The target was small ribosomal subunit protein uS10.

Target sequence: MQNQRIRIRLKAFDHRLIDQATAEIVETAKRTGAQVRGPIPLPTRKERFTVLISPHVNKDARDQYEIRTHLRLVDIVEPTEKTVDALMRLDLAAGVDVQISLG

Starting nanobody, numbered sequentially along its chain: DVQLVESGGGLVQPGGSLRLSCAASGFTFSLYIMGWFRQAPGKEREFIGAISAKKSITYYEVSEKGRFTISRDNSKNTLYLQMNSLRPEDTAVYYCAADKDLKGLYEYDYWGQGTLVTVSS

Computed backbone of the complex, before any changes:
């Protein structure tokens, strides 16, 4: 693990959850003695779709829904041998996905 | 009795895909970090990656970036490894492993017997 960088990608539909999880990850990495770069917010992914709710609603007045996926990137420059293990033991809030890779 | 049983291995052509499963019993699956390892003939066992107990956190070694995906279904006590774009160098026996204690990411309490994956034309 020495001389490697760890890249952490976070995804969530709720920006408050991703910010809380990001802060917890950064704090945990620092406690293990690693240097942290970021967090870097990545462009929010937006997906839209249209739902017909009533046959009485014309096409131009249809309900539209938007799903936003918030993304964060955190790099760990000098991970210790305990850094990834500590991160894997975190109990993060539901609705946040975290992918860790050596980079 | 703790038991981990891998399945889904077999012969596949280069560029193909396989999904491996690891059925777990004899312990509370949702409390364990689960990992995948592999061992090619004549080589040391290699760590592929791991997934946290609540499945929110996955970790991968760099050499497998983008080709392998680890997931789990805690309601079925099953760990999965999706392998895409397979290459002959992926030929190995694949093992699942389970760990509850803080022993480090490469040291696991329980191991399966393995399932053979052969990538050859």
């Amino acid at each position: 693990m020495q001389n490697q960088r760890i890249r952490i990608r976070l995804k969530a539909f709720d920006h408050r959850l991703i910010d809380q999880a990001t802060a917890e990850i950064v704090e945990t990495a620092k406690r293990t003695g690693a240097q942290v770069r970021g967090p870097i917010p990545l462009p929010t992914r937006k997906e839209r779709f249209t739902v017909l709710i009533s046959p009485h609603v014309n096409k131009d007045a249809r309900d539209q829904y938007e799903i936003r996926t918030h993304l964060r990137l955190v790099d760990i420059v000098e991970p210790t041998e305990k850094t990834v293990d500590a991160l894997m033991r975190l109990d993060l809030a539901a609705g946040v996905d975290v992918q860790i890779s050596l980079g | 009795d703790v038991q981990l049983v891998e399945s889904g291995g077999g012969l596949v052509q280069p560029g193909g895909s396989l999904r491996l499963s690891c059925a777990a019993s004899g312990f509370t699956f949702s409390l364990y970090i689960m990992g995948w390892f592999r061992q090619a003939p004549g080589k040391e066992r290699e760590f592929i990656g791991a997934i946290s107990a609540k499945k929110s956190i996955t970790y991968y070694e760099v050499s497998e970036k983008g080709r392998f995906t680890i997931s789990r279904d805690n309601s079925k006590n099953t760990l999965y490894l999706q392998m895409n774009s397979l290459r002959p160098e992926d030929t190995a026996v694949y093992y699942c492993a389970a760990d509850k204690d803080l022993k480090g990411l490469y040291e696991y309490d329980y191991w399966g017997q393995g399932t053979l994956v052969t990538v050859s034309s």

Every structure and every effect on binding described here was computed rather than measured.

In round 1, p.Ile57Asn+p.Lys103Asp made the nanobody a far poorer predicted binder. Its Ile57, in CDR2, had nestled against the target's Met88, Leu92, Val98 and Ile100, whereas its Lys103, in CDR3, had only grazed target Arg89. The variant could not be placed reliably on the target. Putting a polar amide into a hydrophobic patch seemed the likelier cause, although the two edits were not tested separately. The starting design remained the template, the best design so far, on which each new edit was made.

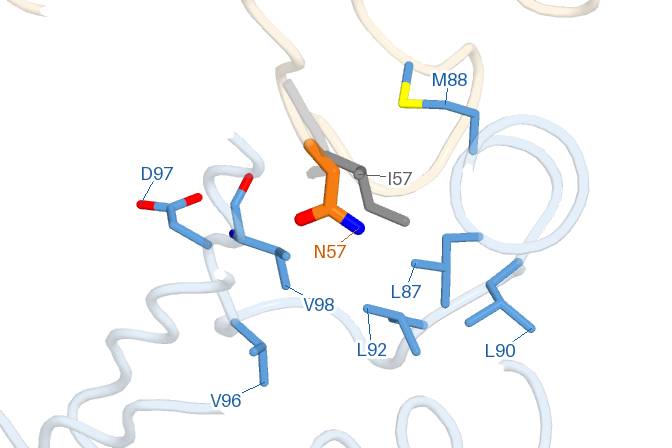
The p.Ile57Asn variant is laid onto the earlier pose, with the old side chain gray, the new one orange and target residues, including Met88, Leu92 and Val98, blue. Only one of the repeated predictions is pictured each time, with dashes for its possible hydrogen bonds; a bond that most other predictions lack is treated as absent in the text.

Round 2 tried p.Leu105Tyr, which was predicted to impair binding severely. The CDR3 leucine had rested on Val84 in a target helix, and with tyrosine no convincing binding mode emerged. The longer, rigid ring and its hydroxyl may have been hard to accommodate against that helix. Leucine was retained.

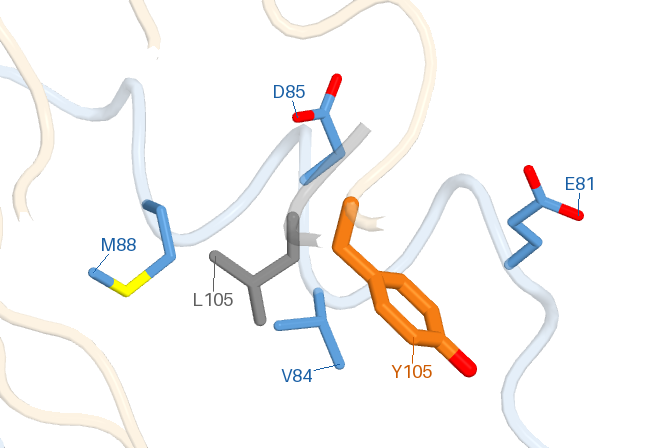
The p.Leu105Tyr edit is shown beside target Glu81, Val84, Asp85 and Met88.

In round 3, p.Ser56Arg+p.Leu102Asp gave a better predicted binder. In CDR2, Arg56 kept the serine's main-chain hydrogen bond with target Val98, added packing against target Leu92, Ala93 and Ala94, and hydrogen-bonded to the Ala93 backbone. In CDR3, Asp102 replaced the leucine's packing on target Arg89 with a salt bridge, though it also sat near the like-charged target Asp85. Either edit could have supplied the gain, and both entered the template.

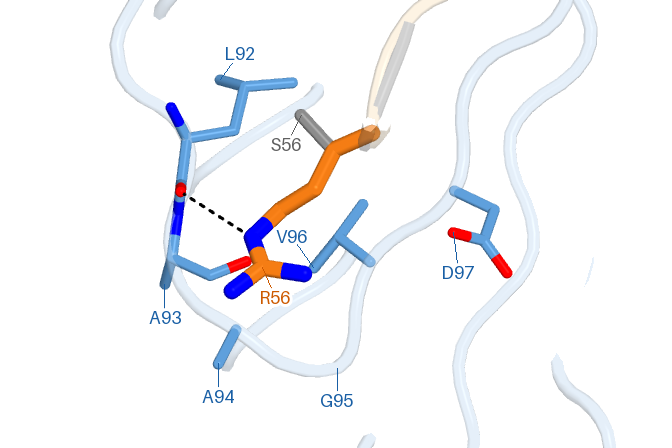
The p.Ser56Arg edit is shown with the target segment from Leu92 to Asp97.

Round 4 introduced p.Asp102Trp and was predicted to impair binding. The tryptophan gave up the salt bridge but lay against target Asp85, Met88 and Arg89, with hydrogen bonds to Asp85 and, through its backbone, Arg89. Meanwhile, binder Ile33 lost its hold on target Met88 and Arg89, and binder Ser52 lost Met88. The bulky ring apparently made its own contacts at the expense of others, and the edit was dropped.

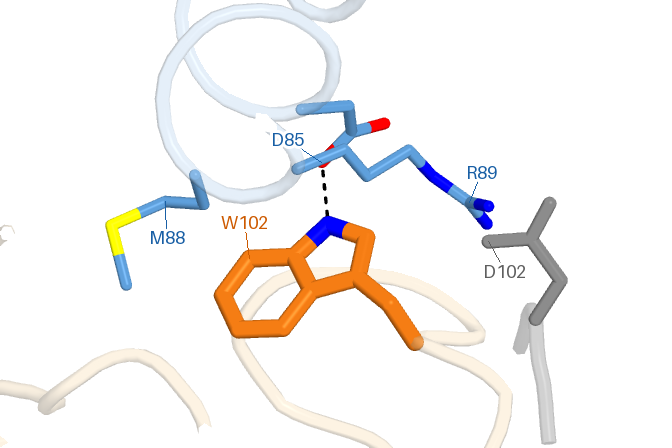
The p.Asp102Trp edit is shown near target Asp85, Met88 and Arg89, with the old binder laid onto the new pose.

With p.Leu31Ser in round 5, predicted binding was essentially unchanged. Neither residue at this CDR1 position touched the target consistently, which probably explained why size and polarity mattered so little. The template kept its leucine.

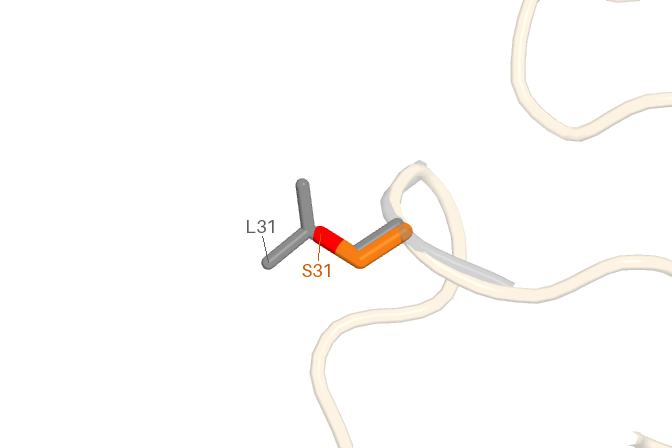
The p.Leu31Ser edit is shown with no target residue close enough to draw.

Round 6, p.Asp101Gly, yielded a comparable predicted binder. This CDR3 position hydrogen-bonded to target Arg89 through its backbone, which glycine could do equally well. Binder Arg56 lost its packing on target Leu92 and its bond to Ala93, while binder Asp102 no longer sat close to target Asp85. These shifts were either minor or offset one another, and the edit was not adopted.

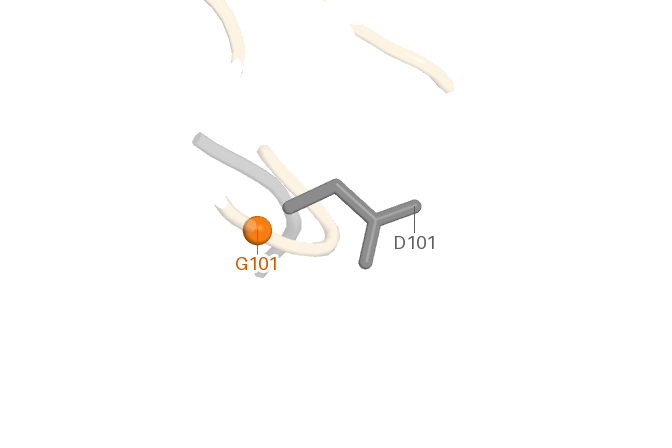
The p.Asp101Gly edit is shown without target residues, none being near enough to draw.

In round 7, p.Ile57Leu was predicted to impair binding. The template's isoleucine touched target Met88, Leu90, Leu92, Val98 and Ile100, but leucine reached only Leu92 and Val98. Because these isomers are similarly hydrophobic, the result pointed to shape: branching at the beta carbon seemed to fill this patch better than branching one carbon farther out. Isoleucine stayed.

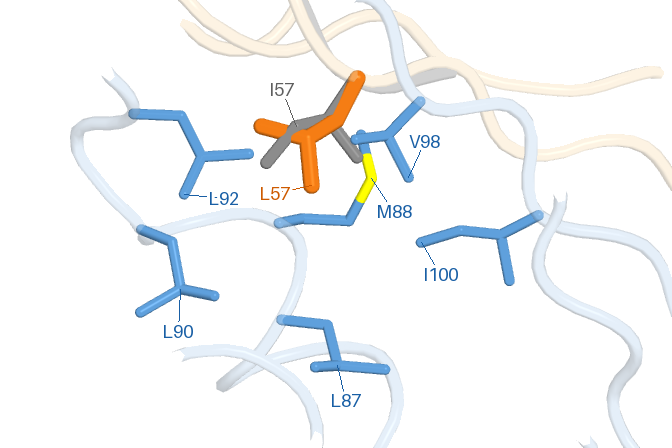
The p.Ile57Leu edit is shown among target Met88, Leu90, Leu92, Val98 and Ile100.

Round 8 tested p.Thr58Leu, producing a much poorer predicted binder. The binder's Thr58 had paired main chain to main chain with target Val98 and Ile100, as neighboring strands do in a sheet, and its side chain had bonded to the Val98 backbone. The leucine variant had no dependable placement and was discarded. Losing both the hydroxyl and threonine's preference for an extended conformation may have undermined the pairing.

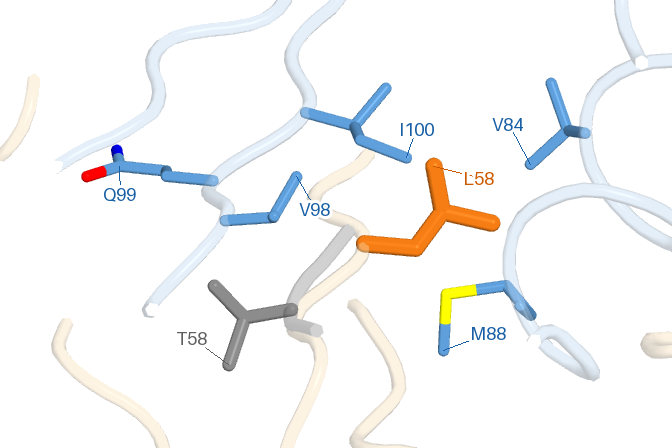
The p.Thr58Leu variant is laid onto the earlier pose beside target Val98, Gln99 and Ile100.

The edit in round 9, p.Ile51Trp, was predicted to impair binding greatly. Binder Ile51 had only brushed target Met88, yet its replacement left the arrangement of the complex uncertain. So slight a contact could hardly explain the loss; perhaps the large indole disturbed the packing that supported CDR2. The template was unchanged.

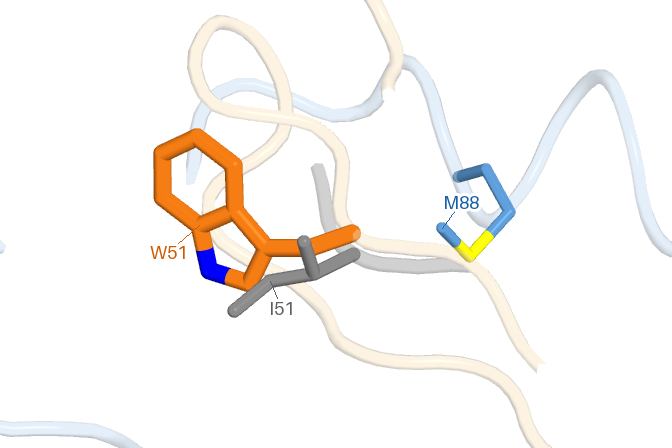
The p.Ile51Trp variant is laid onto the earlier pose near target Met88.

In round 10, p.Arg56Tyr made little difference to predicted binding. Tyrosine preserved the main-chain bond with target Val98 and the packing on Ala94, but lacked arginine's contacts with target Leu92 and Ala93. Those contacts, and the positive charge itself, therefore appeared dispensable when another large side chain took this place. Arginine remained in the template.

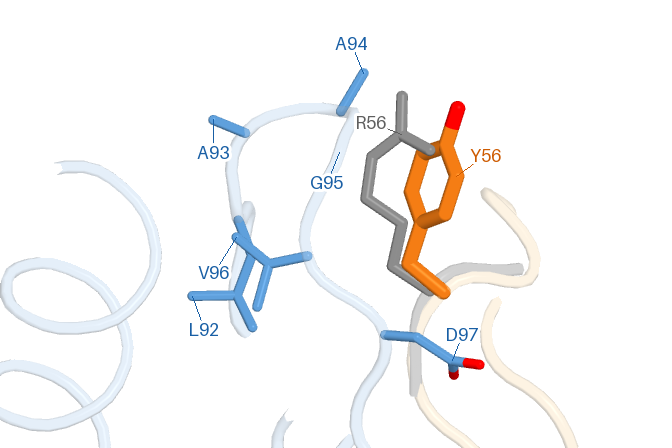
The p.Arg56Tyr edit is shown alongside target Leu92, Ala93, Ala94 and their neighbors.

Round 11 brought p.Asp102Ala, and predicted binding held about level. Alanine simply leaned on target Arg89, removing both the salt bridge and the like-charge approach to target Asp85. Binder Arg56 also lost its contacts with target Leu92 and Ala93. The aspartate's attraction and repulsion may have roughly canceled, leaving its salt bridge worth little overall. The edit was not carried forward.

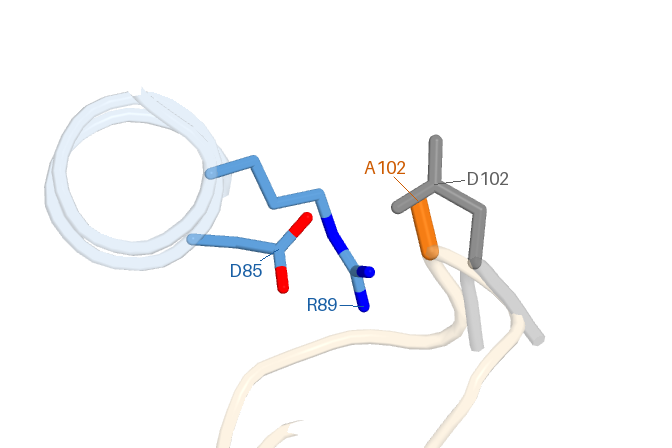
The p.Asp102Ala edit is shown with target Asp85 and Arg89.

In round 12, p.Thr58Glu+p.Asp102Leu resulted in a poorer predicted binder. Glu58 maintained the strand pairing with target Val98 and Ile100 but lost threonine's side-chain bond. Binder Leu102 exchanged the salt bridge to target Arg89 for packing and a backbone hydrogen bond. Elsewhere, binder Ser52 lost target Met88, and binder Arg56 lost its packing on target Leu92 and its bond to Ala93. Rounds 8 and 11 made position 58 the stronger suspect, without isolating it. Neither edit was kept.

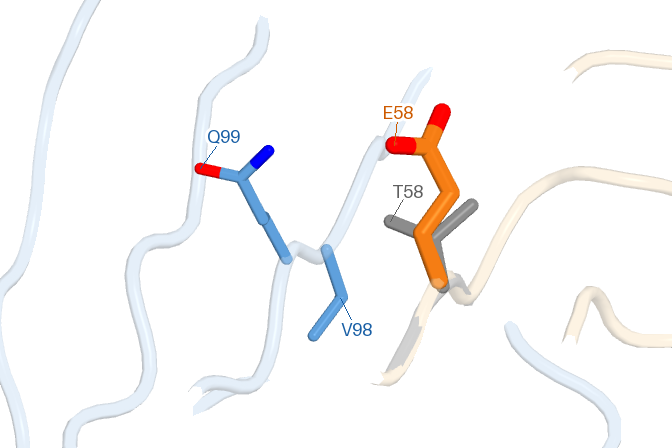
The p.Thr58Glu edit is shown next to target Val98 and Gln99.

Round 13 reversed a CDR3 charge with p.Asp99Lys, which was predicted to improve binding. The aspartate had formed a salt bridge with target Arg89; the lysine formed one with target Asp85, a helical turn away. Binder Leu105 and Tyr106 gained packing on target Glu81, although binder Arg56 lost its contact with target Leu92 and its bond to Ala93. Switching partners plausibly settled CDR3 along more of the helix. This variant became the template.

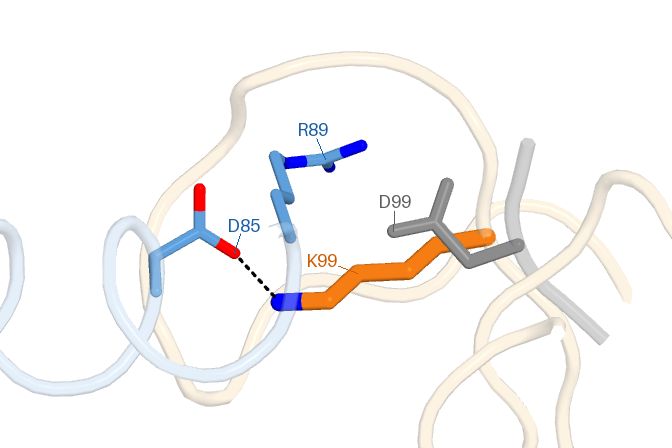
The p.Asp99Lys edit is shown beside target Asp85 and Arg89.

In round 14, p.Tyr59Phe was predicted to impair binding. Both versions of this CDR2 ring lay against target Val84, Met88 and Ile100, so the contacts did not explain the difference. The hydroxyl evidently contributed in some other way, and tyrosine was retained.

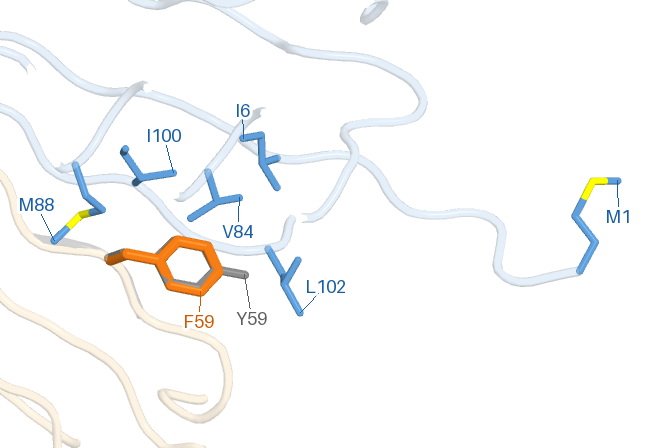
The p.Tyr59Phe edit is shown among target Met1, Ile6, Val84, Met88, Ile100 and Leu102.

Round 15, p.Asp101Leu, left predicted binding about where it was. The position's backbone bond to target Arg89 survived, though the one from neighboring binder Lys100 did not. Together with the glycine variant, this suggested that the side chain at binder position 101 mattered little. The template stayed as it was.

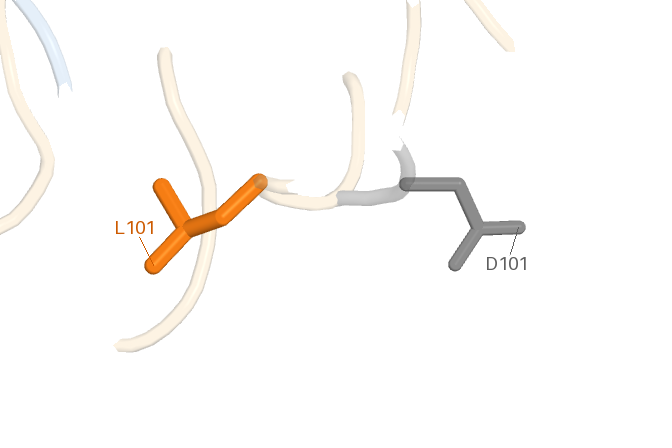
The p.Asp101Leu edit is shown with the old binder laid onto the new pose and no target residue in drawing range.

For p.Lys103Arg in round 16, the prediction was similar binding. Both residues carried a positive charge and only skimmed target Asp85 and Arg89, so the exchange probably altered little at the edge of the interface. Lysine was kept.

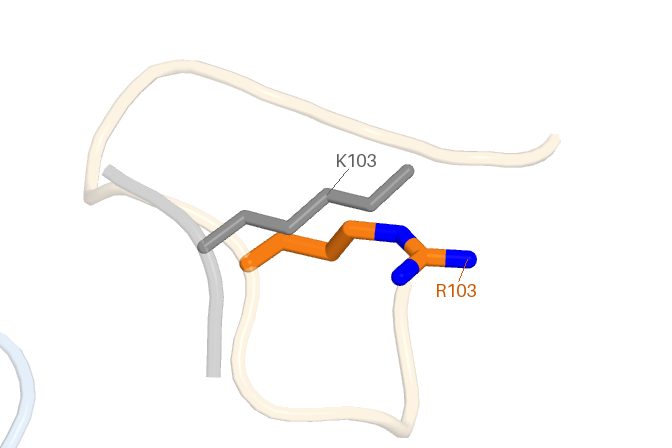
The p.Lys103Arg edit is shown with no target residue near enough to include.

Round 17 tested p.Asp102Gly, with no appreciable effect on predicted binding. In this template the aspartate was notable only for lying near the like-charged target Asp85, and glycine made just glancing contact with target Asp85 and Arg89. As with alanine, a small residue seemed sufficient here. The template kept Asp102.

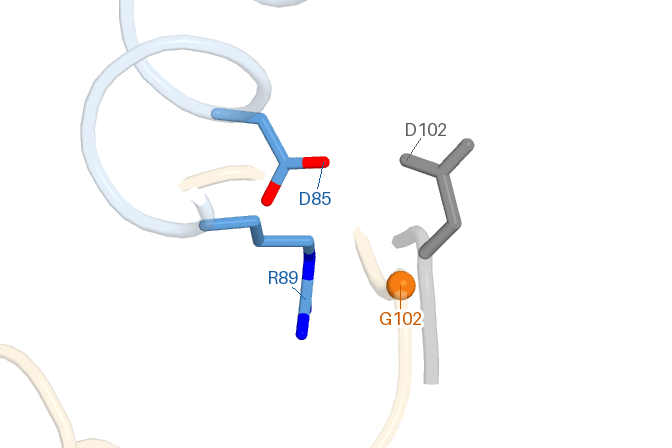
The p.Asp102Gly edit is shown near target Asp85 and Arg89.

In round 18, p.Ile57Trp made a far poorer predicted binder. Isoleucine's fit among target Met88, Leu90, Leu92, Val98 and Ile100 gave way to a complex that could not be modeled with confidence. Tryptophan was presumably too large, supporting the inference from leucine that hydrophobicity alone was not enough at this site. The edit was discarded.

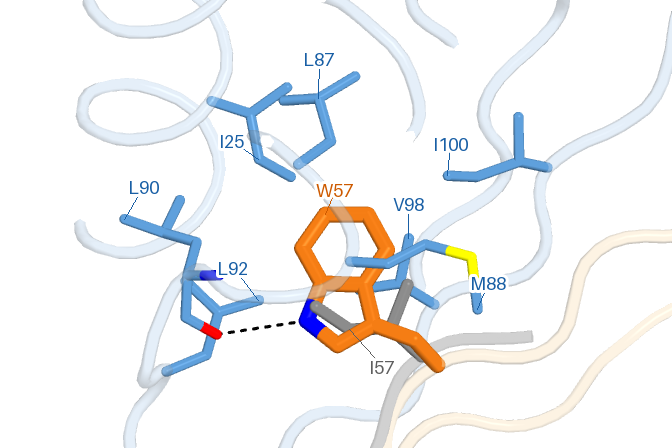
The p.Ile57Trp variant is laid onto the earlier pose among target Met88, Leu90, Leu92, Val98 and Ile100.

Round 19 introduced p.Lys55Gly, which was predicted to improve binding. Neither residue at this CDR2 position made a lasting contact with the target. Elsewhere, binder Lys100 lost its backbone bond to target Arg89, and binder Asp102 no longer lay close to target Asp85. The contacts offered no clear explanation, but glycine can adopt backbone angles that strain other residues and may have relaxed the turn leading into the paired strand. The edit joined the template.

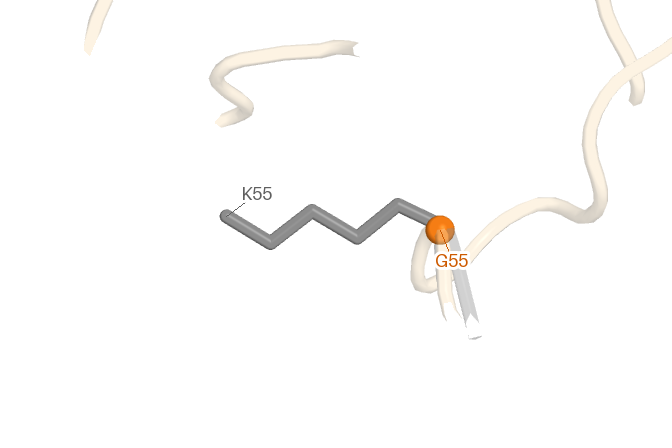
The p.Lys55Gly edit is shown with no target residue close enough to draw.

The best design overall carried p.Lys55Gly+p.Ser56Arg+p.Asp99Lys+p.Leu102Asp. It was a far better predicted binder than the starting nanobody, and its interface was modeled with confidence.

Final sequence: DVQLVESGGGLVQPGGSLRLSCAASGFTFSLYIMGWFRQAPGKEREFIGAISAKGRITYYEVSEKGRFTISRDNSKNTLYLQMNSLRPEDTAVYYCAAKKDDKGLYEYDYWGQGTLVTVSS

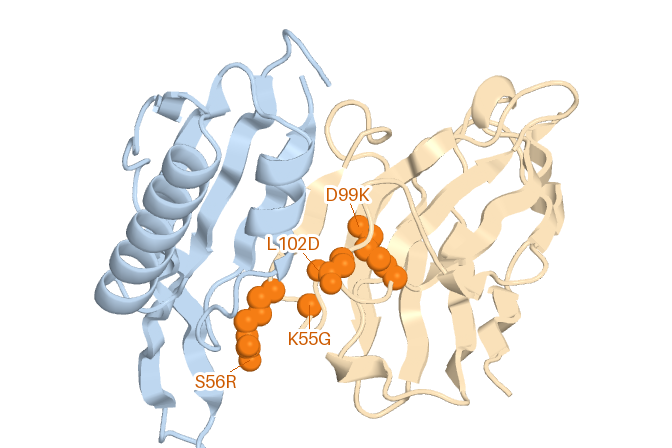
The whole final complex is shown with the target pale blue, the binder pale orange and the side chains that differ from the start as orange spheres.

Taken together, the predictions favored a binder that paired its backbone, at positions 56, 58 and 60, with the target strand bearing Val98, Ile100 and Leu102, while covering the hydrophobic surface around target Met88. That arrangement was best served by isoleucine at binder position 57, threonine with its hydrogen-bonding hydroxyl at 58, and tyrosine rather than phenylalanine at 59. Glycine was preferred to lysine at 55, and arginine and tyrosine served similarly at 56. Binder Ile33 and Ser52 also touched target Met88, and binder Lys54 formed a salt bridge with target Asp91, but these positions were never varied.

Along the target helix, the predictions favored lysine at binder position 99, facing target Asp85, and leucine at 105, against target Glu81 and Val84. Binder positions 31 and 101 tolerated quite different residues, 103 accepted either lysine or arginine, and 102 accepted aspartate, alanine or glycine. The changes to avoid were bulky aromatics at binder positions 51, 57, 102 and 105, replacement of Thr58, and even a subtle reshaping of Ile57.